# Side-chain changes in a minibinder against a DUF596 domain-containing protein

The target is a DUF596 domain-containing protein.

Target sequence: MLTSQEYNRIKTYSEFGSFYLLWGQCFPASSEVSNYSYEENKKIFFEVLNKLLKDGYLKLHKKGVLLKGSIDKQIQKFYMAFPNTEEDMEDGLWFYFDDCPAEPAWLKKDGTIEFC

Starting minibinder: MFTVAKVLDAERIDNLLFLELEINGKRYEVEVDLSGSEFADRPLKDIVRYISEVPGGLHKFLKEQKKSGKFSARRIDR

Predicted starting complex, target first:
Amino acid sequence: MLTSQEYNRIKTYSEFGSFYLLWGQCFPASSEVSNYSYEENKKIFFEVLNKLLKDGYLKLHKKGVLLKGSIDKQIQKFYMAFPNTEEDMEDGLWFYFDDCPAEPAWLKKDGTIEFC
Amino acid sequence: MFTVAKVLDAERIDNLLFLELEINGKRYEVEVDLSGSEFADRPLKDIVRYISEVPGGLHKFLKEQKKSGKFSARRIDR
Repeated sequence: MLTSQEYNRIKTYSEFGSFYLLWGQCFPASSEVSNYSYEENKKIFFEVLNKLLKDGYLKLHKKGVLLKGSIDKQIQKFYMAFPNTEEDMEDGLWFYFDDCPAEPAWLKKDGTIEFC
Repeated sequence: MFTVAKVLDAERIDNLLFLELEINGKRYEVEVDLSGSEFADRPLKDIVRYISEVPGGLHKFLKEQKKSGKFSARRIDR
């Protein structure tokens, strides 16, 4: 279960970066880390992502082309493609690979979009 | 700790770069047009060293190449 404080911290340290960075921020950086599993980190990642999308902080794209469909359908596509094992994440590099269907396009206050 | 790649094969024709990488025992093919990237002016051997030896180099290389008009990174040993 994600608190508002945890959400705001993850957003602050991952904003305007790639999903490699967001994935890394979902691990508890200062905690006893052994309480988290791959599946729990994946759950946190998608919980944060869902809120970021619905709050309008980012959109999803692949190679500069915005994904189509509702937010929920885009999340489902991403979730279904997500690696089943931590090994296949390549320490987060998977987010740069062709198998990853979604990349963040951050909406800045000045009206520009930062494709990451 | 930063993930690095073992470069199994590398070929460059002008700005078009072809790599075969091993990352954590898995094989990947990378194809990228280096035009406009910071790597366009580097010799092939320096790119290989950067990817395989410099901490964070693989990540920075992949991140920079997402701006390329032609970039593909796919697993080939499945």

All structures here are computed, and the effect of each substitution is inferred from those predictions rather than measured.

## 1. D14G and H59Y

Binder substitutions D14G, in a loop, and H59Y, in helix 2, together score below the starting design, which remains the current lead. H59 rests against target Y20, L93 and Y96 and hydrogen-bonds to the last, while D14 has no consistent target contact. The variant cannot be placed reliably, so contacts cannot show which change is responsible.

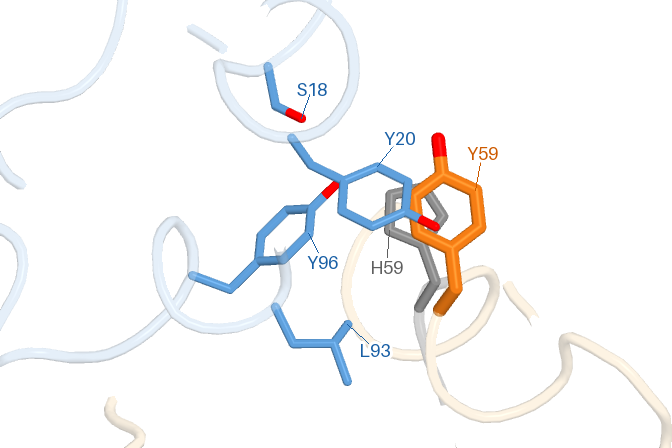
H59Y beside target S18, Y20, L93 and Y96, with the old side chain gray, the new one orange and target residues blue. In every panel, a dashed line is a polar contact in that particular model; the description keeps to bonds found in a majority of the models.

## 2. G36V and H59Y

Paired with the loop substitution G36V, H59Y again comes out behind in the prediction. Position 36 stays out of the interface. Y59 still meets target Y20 and Y96 but loses histidine's hydrogen bond and its contact with target L93, and binder K63 leaves target Y96. The larger ring may fit poorly here, although neither variant tests it alone.

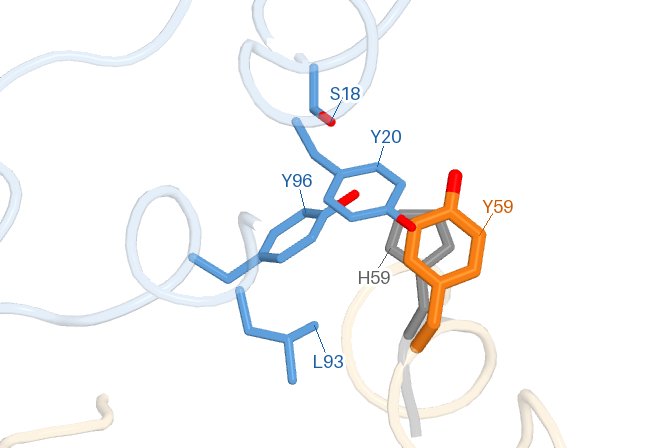
H59Y with target S18, Y20, L93 and Y96.

## 3. E22L and F71Y

E22L in strand 2 with F71Y in strand 4 is predicted to be harmless but no gain, and is not kept. Position 22 makes no lasting contact. Y71 retains a backbone hydrogen bond to target K63, and now leans on target Y96 and bonds to its backbone. Other contacts come and go, with H59 losing its bond to target Y96, so the changes may cancel.

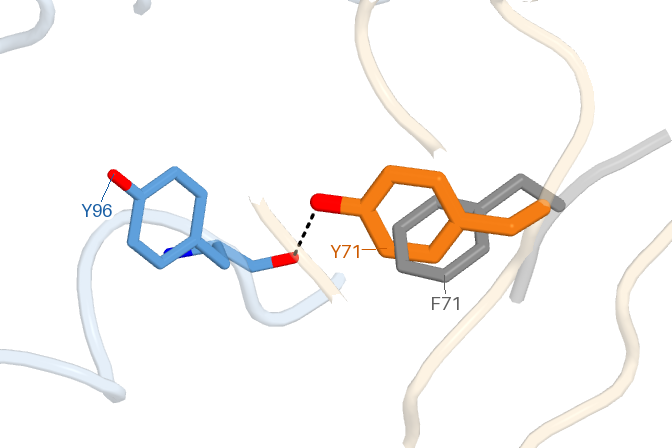
F71Y next to target Y96.

## 4. S72Y and A73Q

S72Y and A73Q, neighbours in strand 4, bring a large predicted loss. In the current lead, S72 hydrogen-bonds to target D98, while A73 pairs backbone to backbone with that aspartate and sits against target F97. The variant has no dependable binding position. Two bulkier side chains plausibly obstruct the strand's close approach.

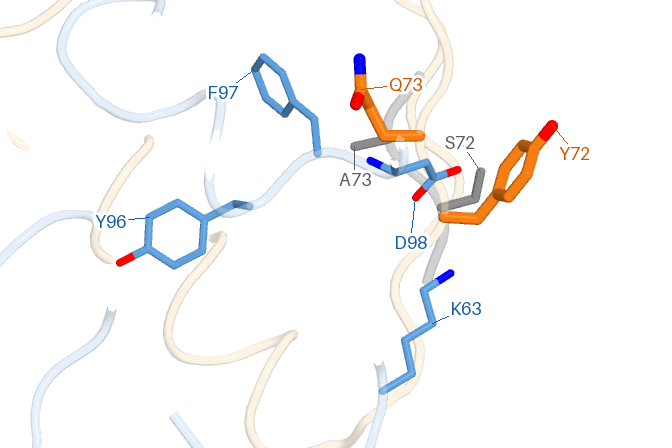
S72Y and A73Q laid onto the earlier design's pose, with target K63, Y96, F97 and D98.

## 5. I23N and A73E

Combining I23N in strand 2 with A73E scores far below the current lead. I23 originally lies against target E90, and A73 against target F97, but the variant's placement is uncertain. A glutamate near target D98 could be repelled, and asparagine gives up nonpolar surface at position 23. Either could contribute.

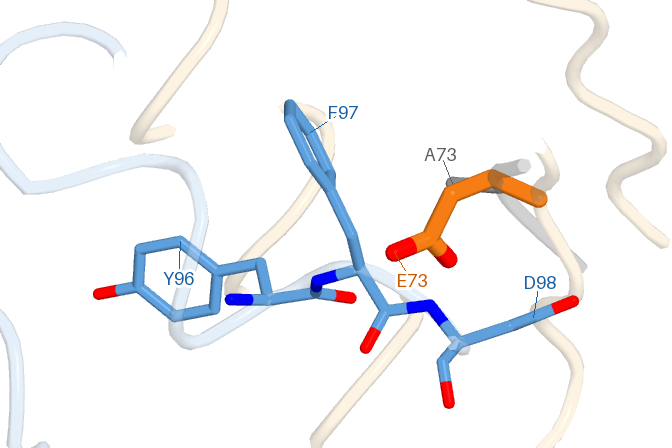
A73E laid onto the earlier design's pose, with target Y96, F97 and D98.

## 6. I23V and A73L

With I23V and A73L at the same positions, the prediction is about level, and the current lead stays. The binder shifts: V23 meets target L93 instead of E90, and L73 touches target Y96 and F97 but loses the backbone bonds to D98. Binder K26 gains a salt bridge to target D91, while T3 and N24 lose hydrogen bonds. The leucine seems to be accommodated by rearranging the interface.

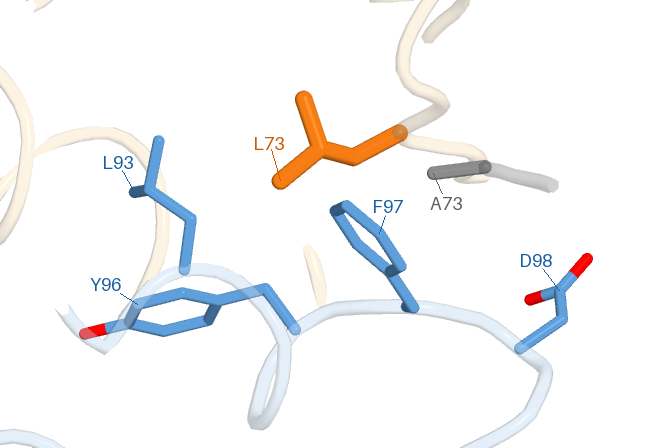
A73L among target L93, Y96, F97 and D98.

## 7. T3V

On its own, the loop substitution T3V is predicted to be very harmful. T3 touches target D91 and L93 and hydrogen-bonds to the aspartate, whereas the valine variant finds no convincing placement. Valine is nearly the same size but has a methyl in place of the hydroxyl, which suggests that the polar group matters.

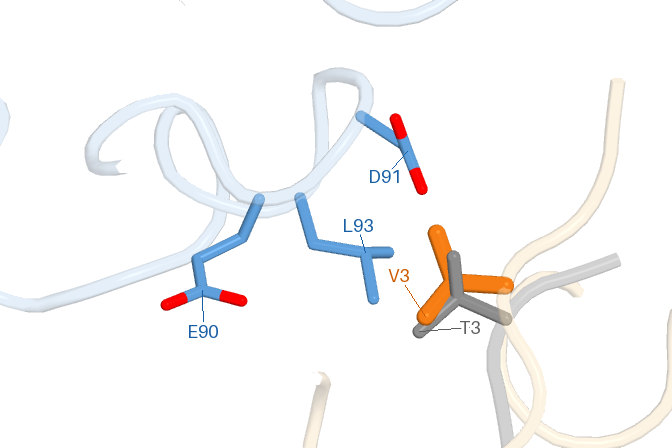
T3V near target E90, D91 and L93.

## 8. K26N and H59K

K26N in strand 3 plus H59K comes out far behind in the prediction. K26 forms salt bridges with target E87 and E90, which neutral asparagine cannot do, and lysine at 59 removes the ring lying against target Y20, L93 and Y96. With no trustworthy model of this complex, either explanation remains possible.

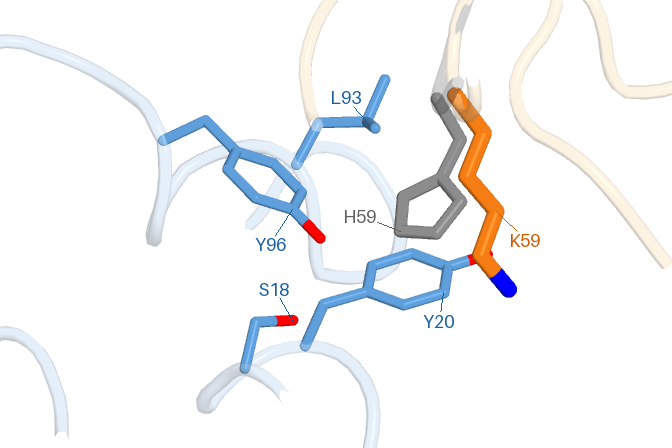
H59K laid onto the earlier design's pose, with target S18, Y20, L93 and Y96.

## 9. V4M and K63Y

Binder substitutions V4M, in a loop, and K63Y, in helix 2, give a predicted gain, and this variant becomes the current lead. Neither residue at position 4 engages the target consistently. Y63 keeps the lysine's contact with target Y96 and also reaches target S18. A broad ring covering more surface is the likelier explanation, though V4M may contribute.

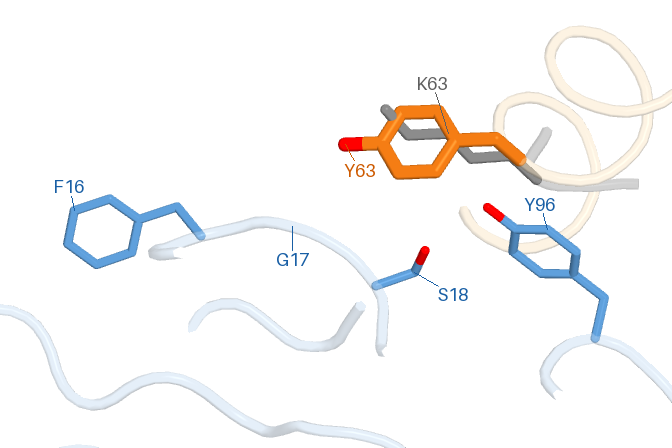
Binder K63Y with target F16, G17, S18 and Y96.

## 10. F71Q

F71Q is predicted to weaken binding and is dropped. F71 only grazes target K63 and Y96, and glutamine's contacts are similarly faint. Elsewhere, K26 and Y28 stop resting on target E90 and H59 loses its bond to target Y96, while new polar contacts form with target D88 and D91. The effect may be indirect, since the local contacts do not explain it.

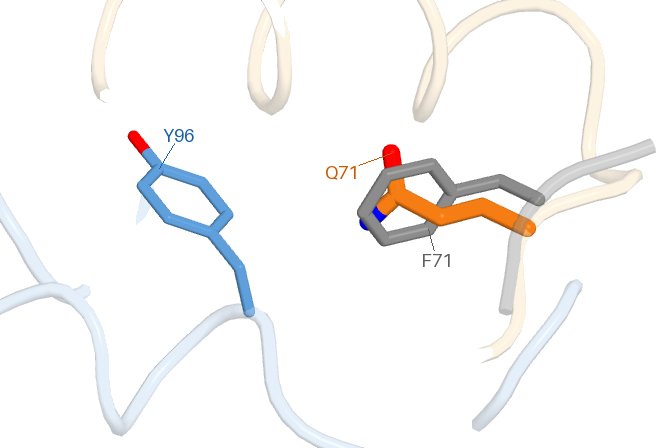
F71Q beside target Y96.

## 11. K26H

K26H is predicted to strengthen binding and joins V4M and K63Y in the current lead. The lysine's salt bridge to target E90 gives way to a hydrogen bond, and the histidine lies against both target E87 and E90. Nearby, N24 gains a hydrogen bond to target D91. A compact polar ring apparently suits this acidic patch better than a flexible charged chain.

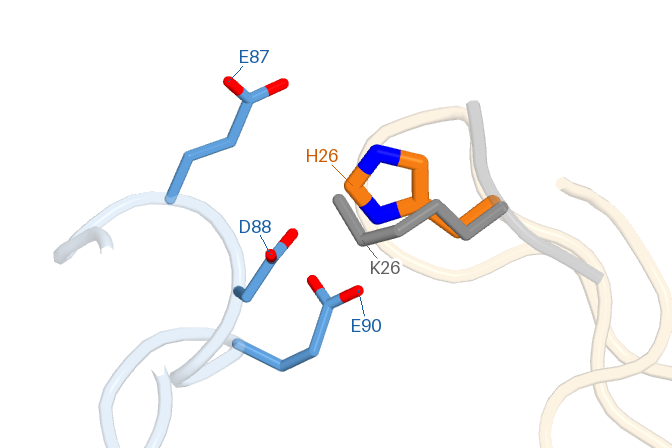
K26H with target E87, D88 and E90.

## 12. K70D and F71Y

The loop substitution K70D together with F71Y scores below the current lead. Position 70 has no regular target partner, and Y71 again adds contacts with target Y96. However, N24 loses its bond to target D91, H26 its packing against target E90, and H59 trades its bond to target Y96 for one to the D91 backbone. F71Y is tolerated in variant 3, so K70D or the changed background may account for the difference.

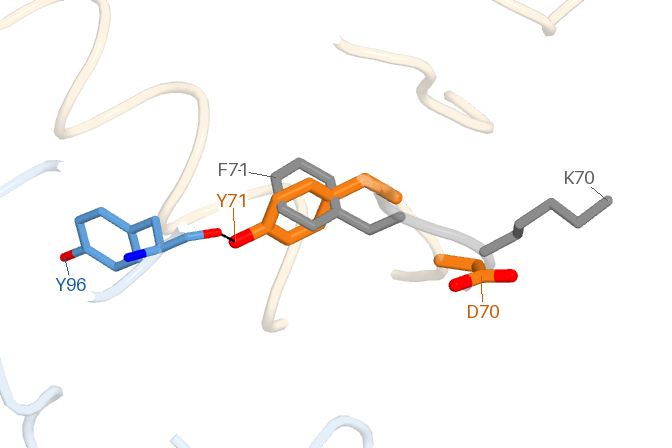
K70D and F71Y, with target Y96.

## 13. T3V

Repeated on the current lead, T3V is a predicted loss. This time the complex is interpretable: valine still touches target D91 and L93, but the hydrogen bond to the aspartate is gone, as is the one from N24. H26 and K66 also lose contacts. Shape alone appears unable to replace the threonine hydroxyl.

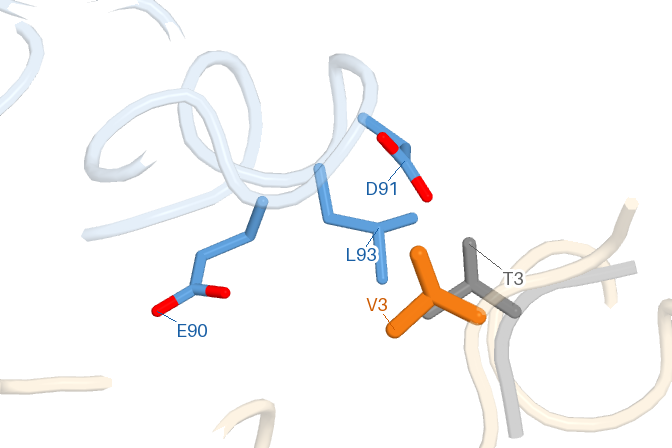
T3V beside target E90, D91 and L93.

## 14. Y28F and R75E

Y28F in strand 3 and R75E in strand 4 are jointly predicted to be very harmful. Y28 contacts target E90 and F97 and hydrogen-bonds to the glutamate, while R75 forms a salt bridge with target D88. The variant's docking is unresolved. Removing the hydroxyl and placing like charges together are both plausible causes.

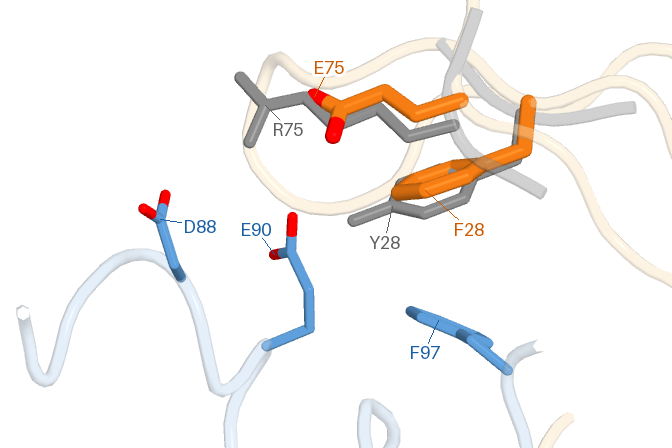
Y28F and R75E laid onto the earlier design's pose, with target D88, E90 and F97.

## 15. Y63K and F71Y

The reversion Y63K, combined with F71Y, comes out far behind in the prediction. Where Y63 covers target S18 and Y96, lysine only brushes the latter, and L62 loses touch with target L93. Y71 again engages target Y96 but no longer bonds to target K63. This supports a role for the ring at binder position 63 without isolating it.

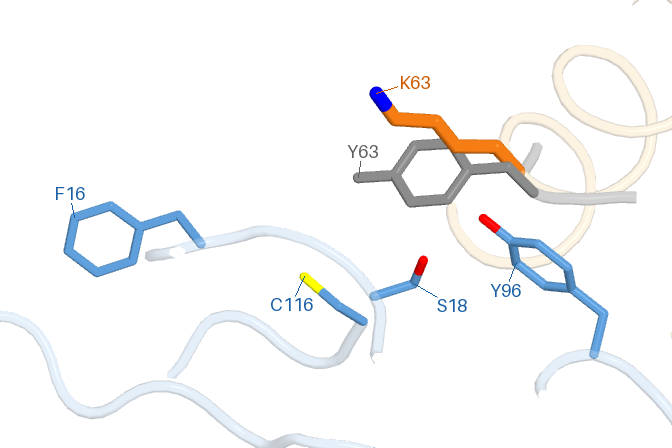
Binder Y63K with target F16, S18, Y96 and C116.

## 16. A73L

A73L alone scores far below the current lead. Alanine fits against target F97 and bonds through its backbone to target D98, while the leucine variant has no well-defined position. Leucine probably crowds this arrangement. Its tolerance in variant 6 comes with I23V, an earlier background and a shifted binder.

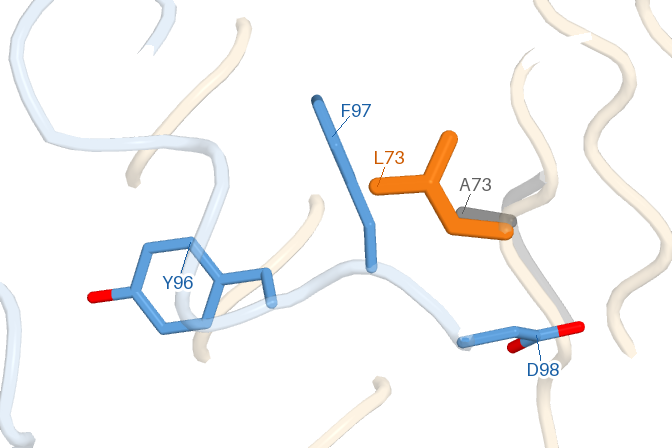
A73L laid onto the earlier design's pose, with target Y96, F97 and D98.

## 17. D41N

D41N is predicted to be harmless, with no advantage, and is not carried forward. Neither side chain at this loop position makes a persistent target contact, which probably explains why removing the charge matters so little.

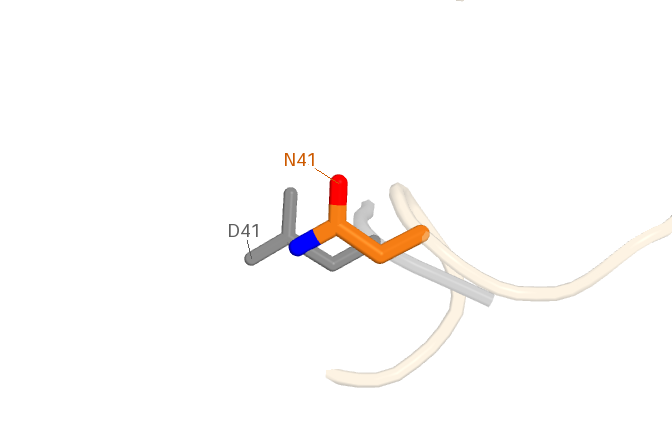
D41N, with no target residue close enough to be drawn.

## 18. R75K

R75K produces a predicted loss, leaving the current lead in place. Lysine preserves the salt bridge to target D88, although L62 loses its contact with target L93. Arginine's longer reach and broader charged group may position the binder better, but the contacts do not settle this.

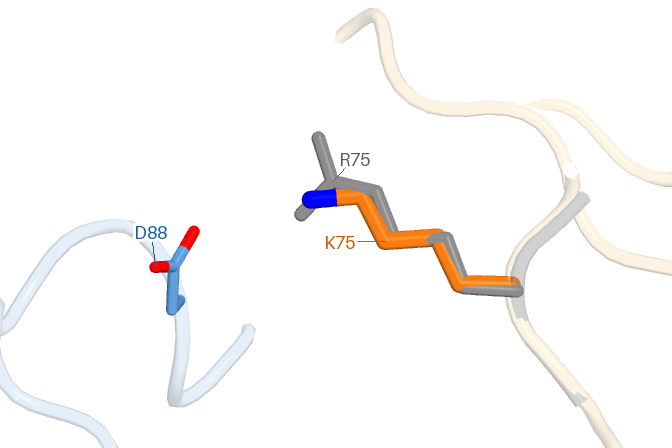
R75K beside target D88.

## What the predictions favor

The best design carries V4M, K26H and K63Y. It scores far above the start, and its interface is predicted with confidence.

Final sequence: MFTMAKVLDAERIDNLLFLELEINGHRYEVEVDLSGSEFADRPLKDIVRYISEVPGGLHKFLYEQKKSGKFSARRIDR

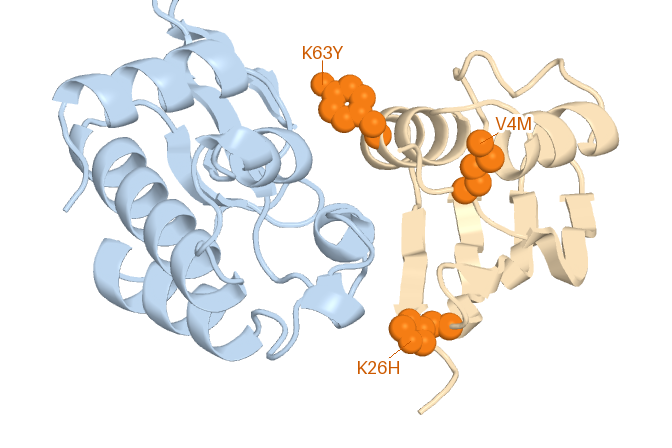
The whole final complex, with the target pale blue, the binder pale orange and side chains that differ from the start as orange spheres.

Against the target's acidic E87, D88, E90 and D91, the predictions favor hydrogen-bonding side chains at binder T3, N24, H26 and Y28, plus a salt bridge from R75. Single substitutions support threonine over valine at 3, histidine over lysine at 26 and arginine over lysine at 75, so positive charge alone is a poor guide.

Around target S18, Y20, L93 and Y96, they favor rings and nonpolar side chains on helix 2: L58, H59, L62 and Y63, flanked by K66 pairing with target E103. At target F97 and D98, they favor a small residue at binder position 73, which appears to let the backbones pair, with S72 adding a hydrogen bond.

The predictions argue against losing the hydroxyl at 3, enlarging A73 in this binding arrangement or replacing F71 with glutamine. Tyrosine or lysine at 59 and an acid at 75 also look unfavorable, though that evidence comes only from paired substitutions.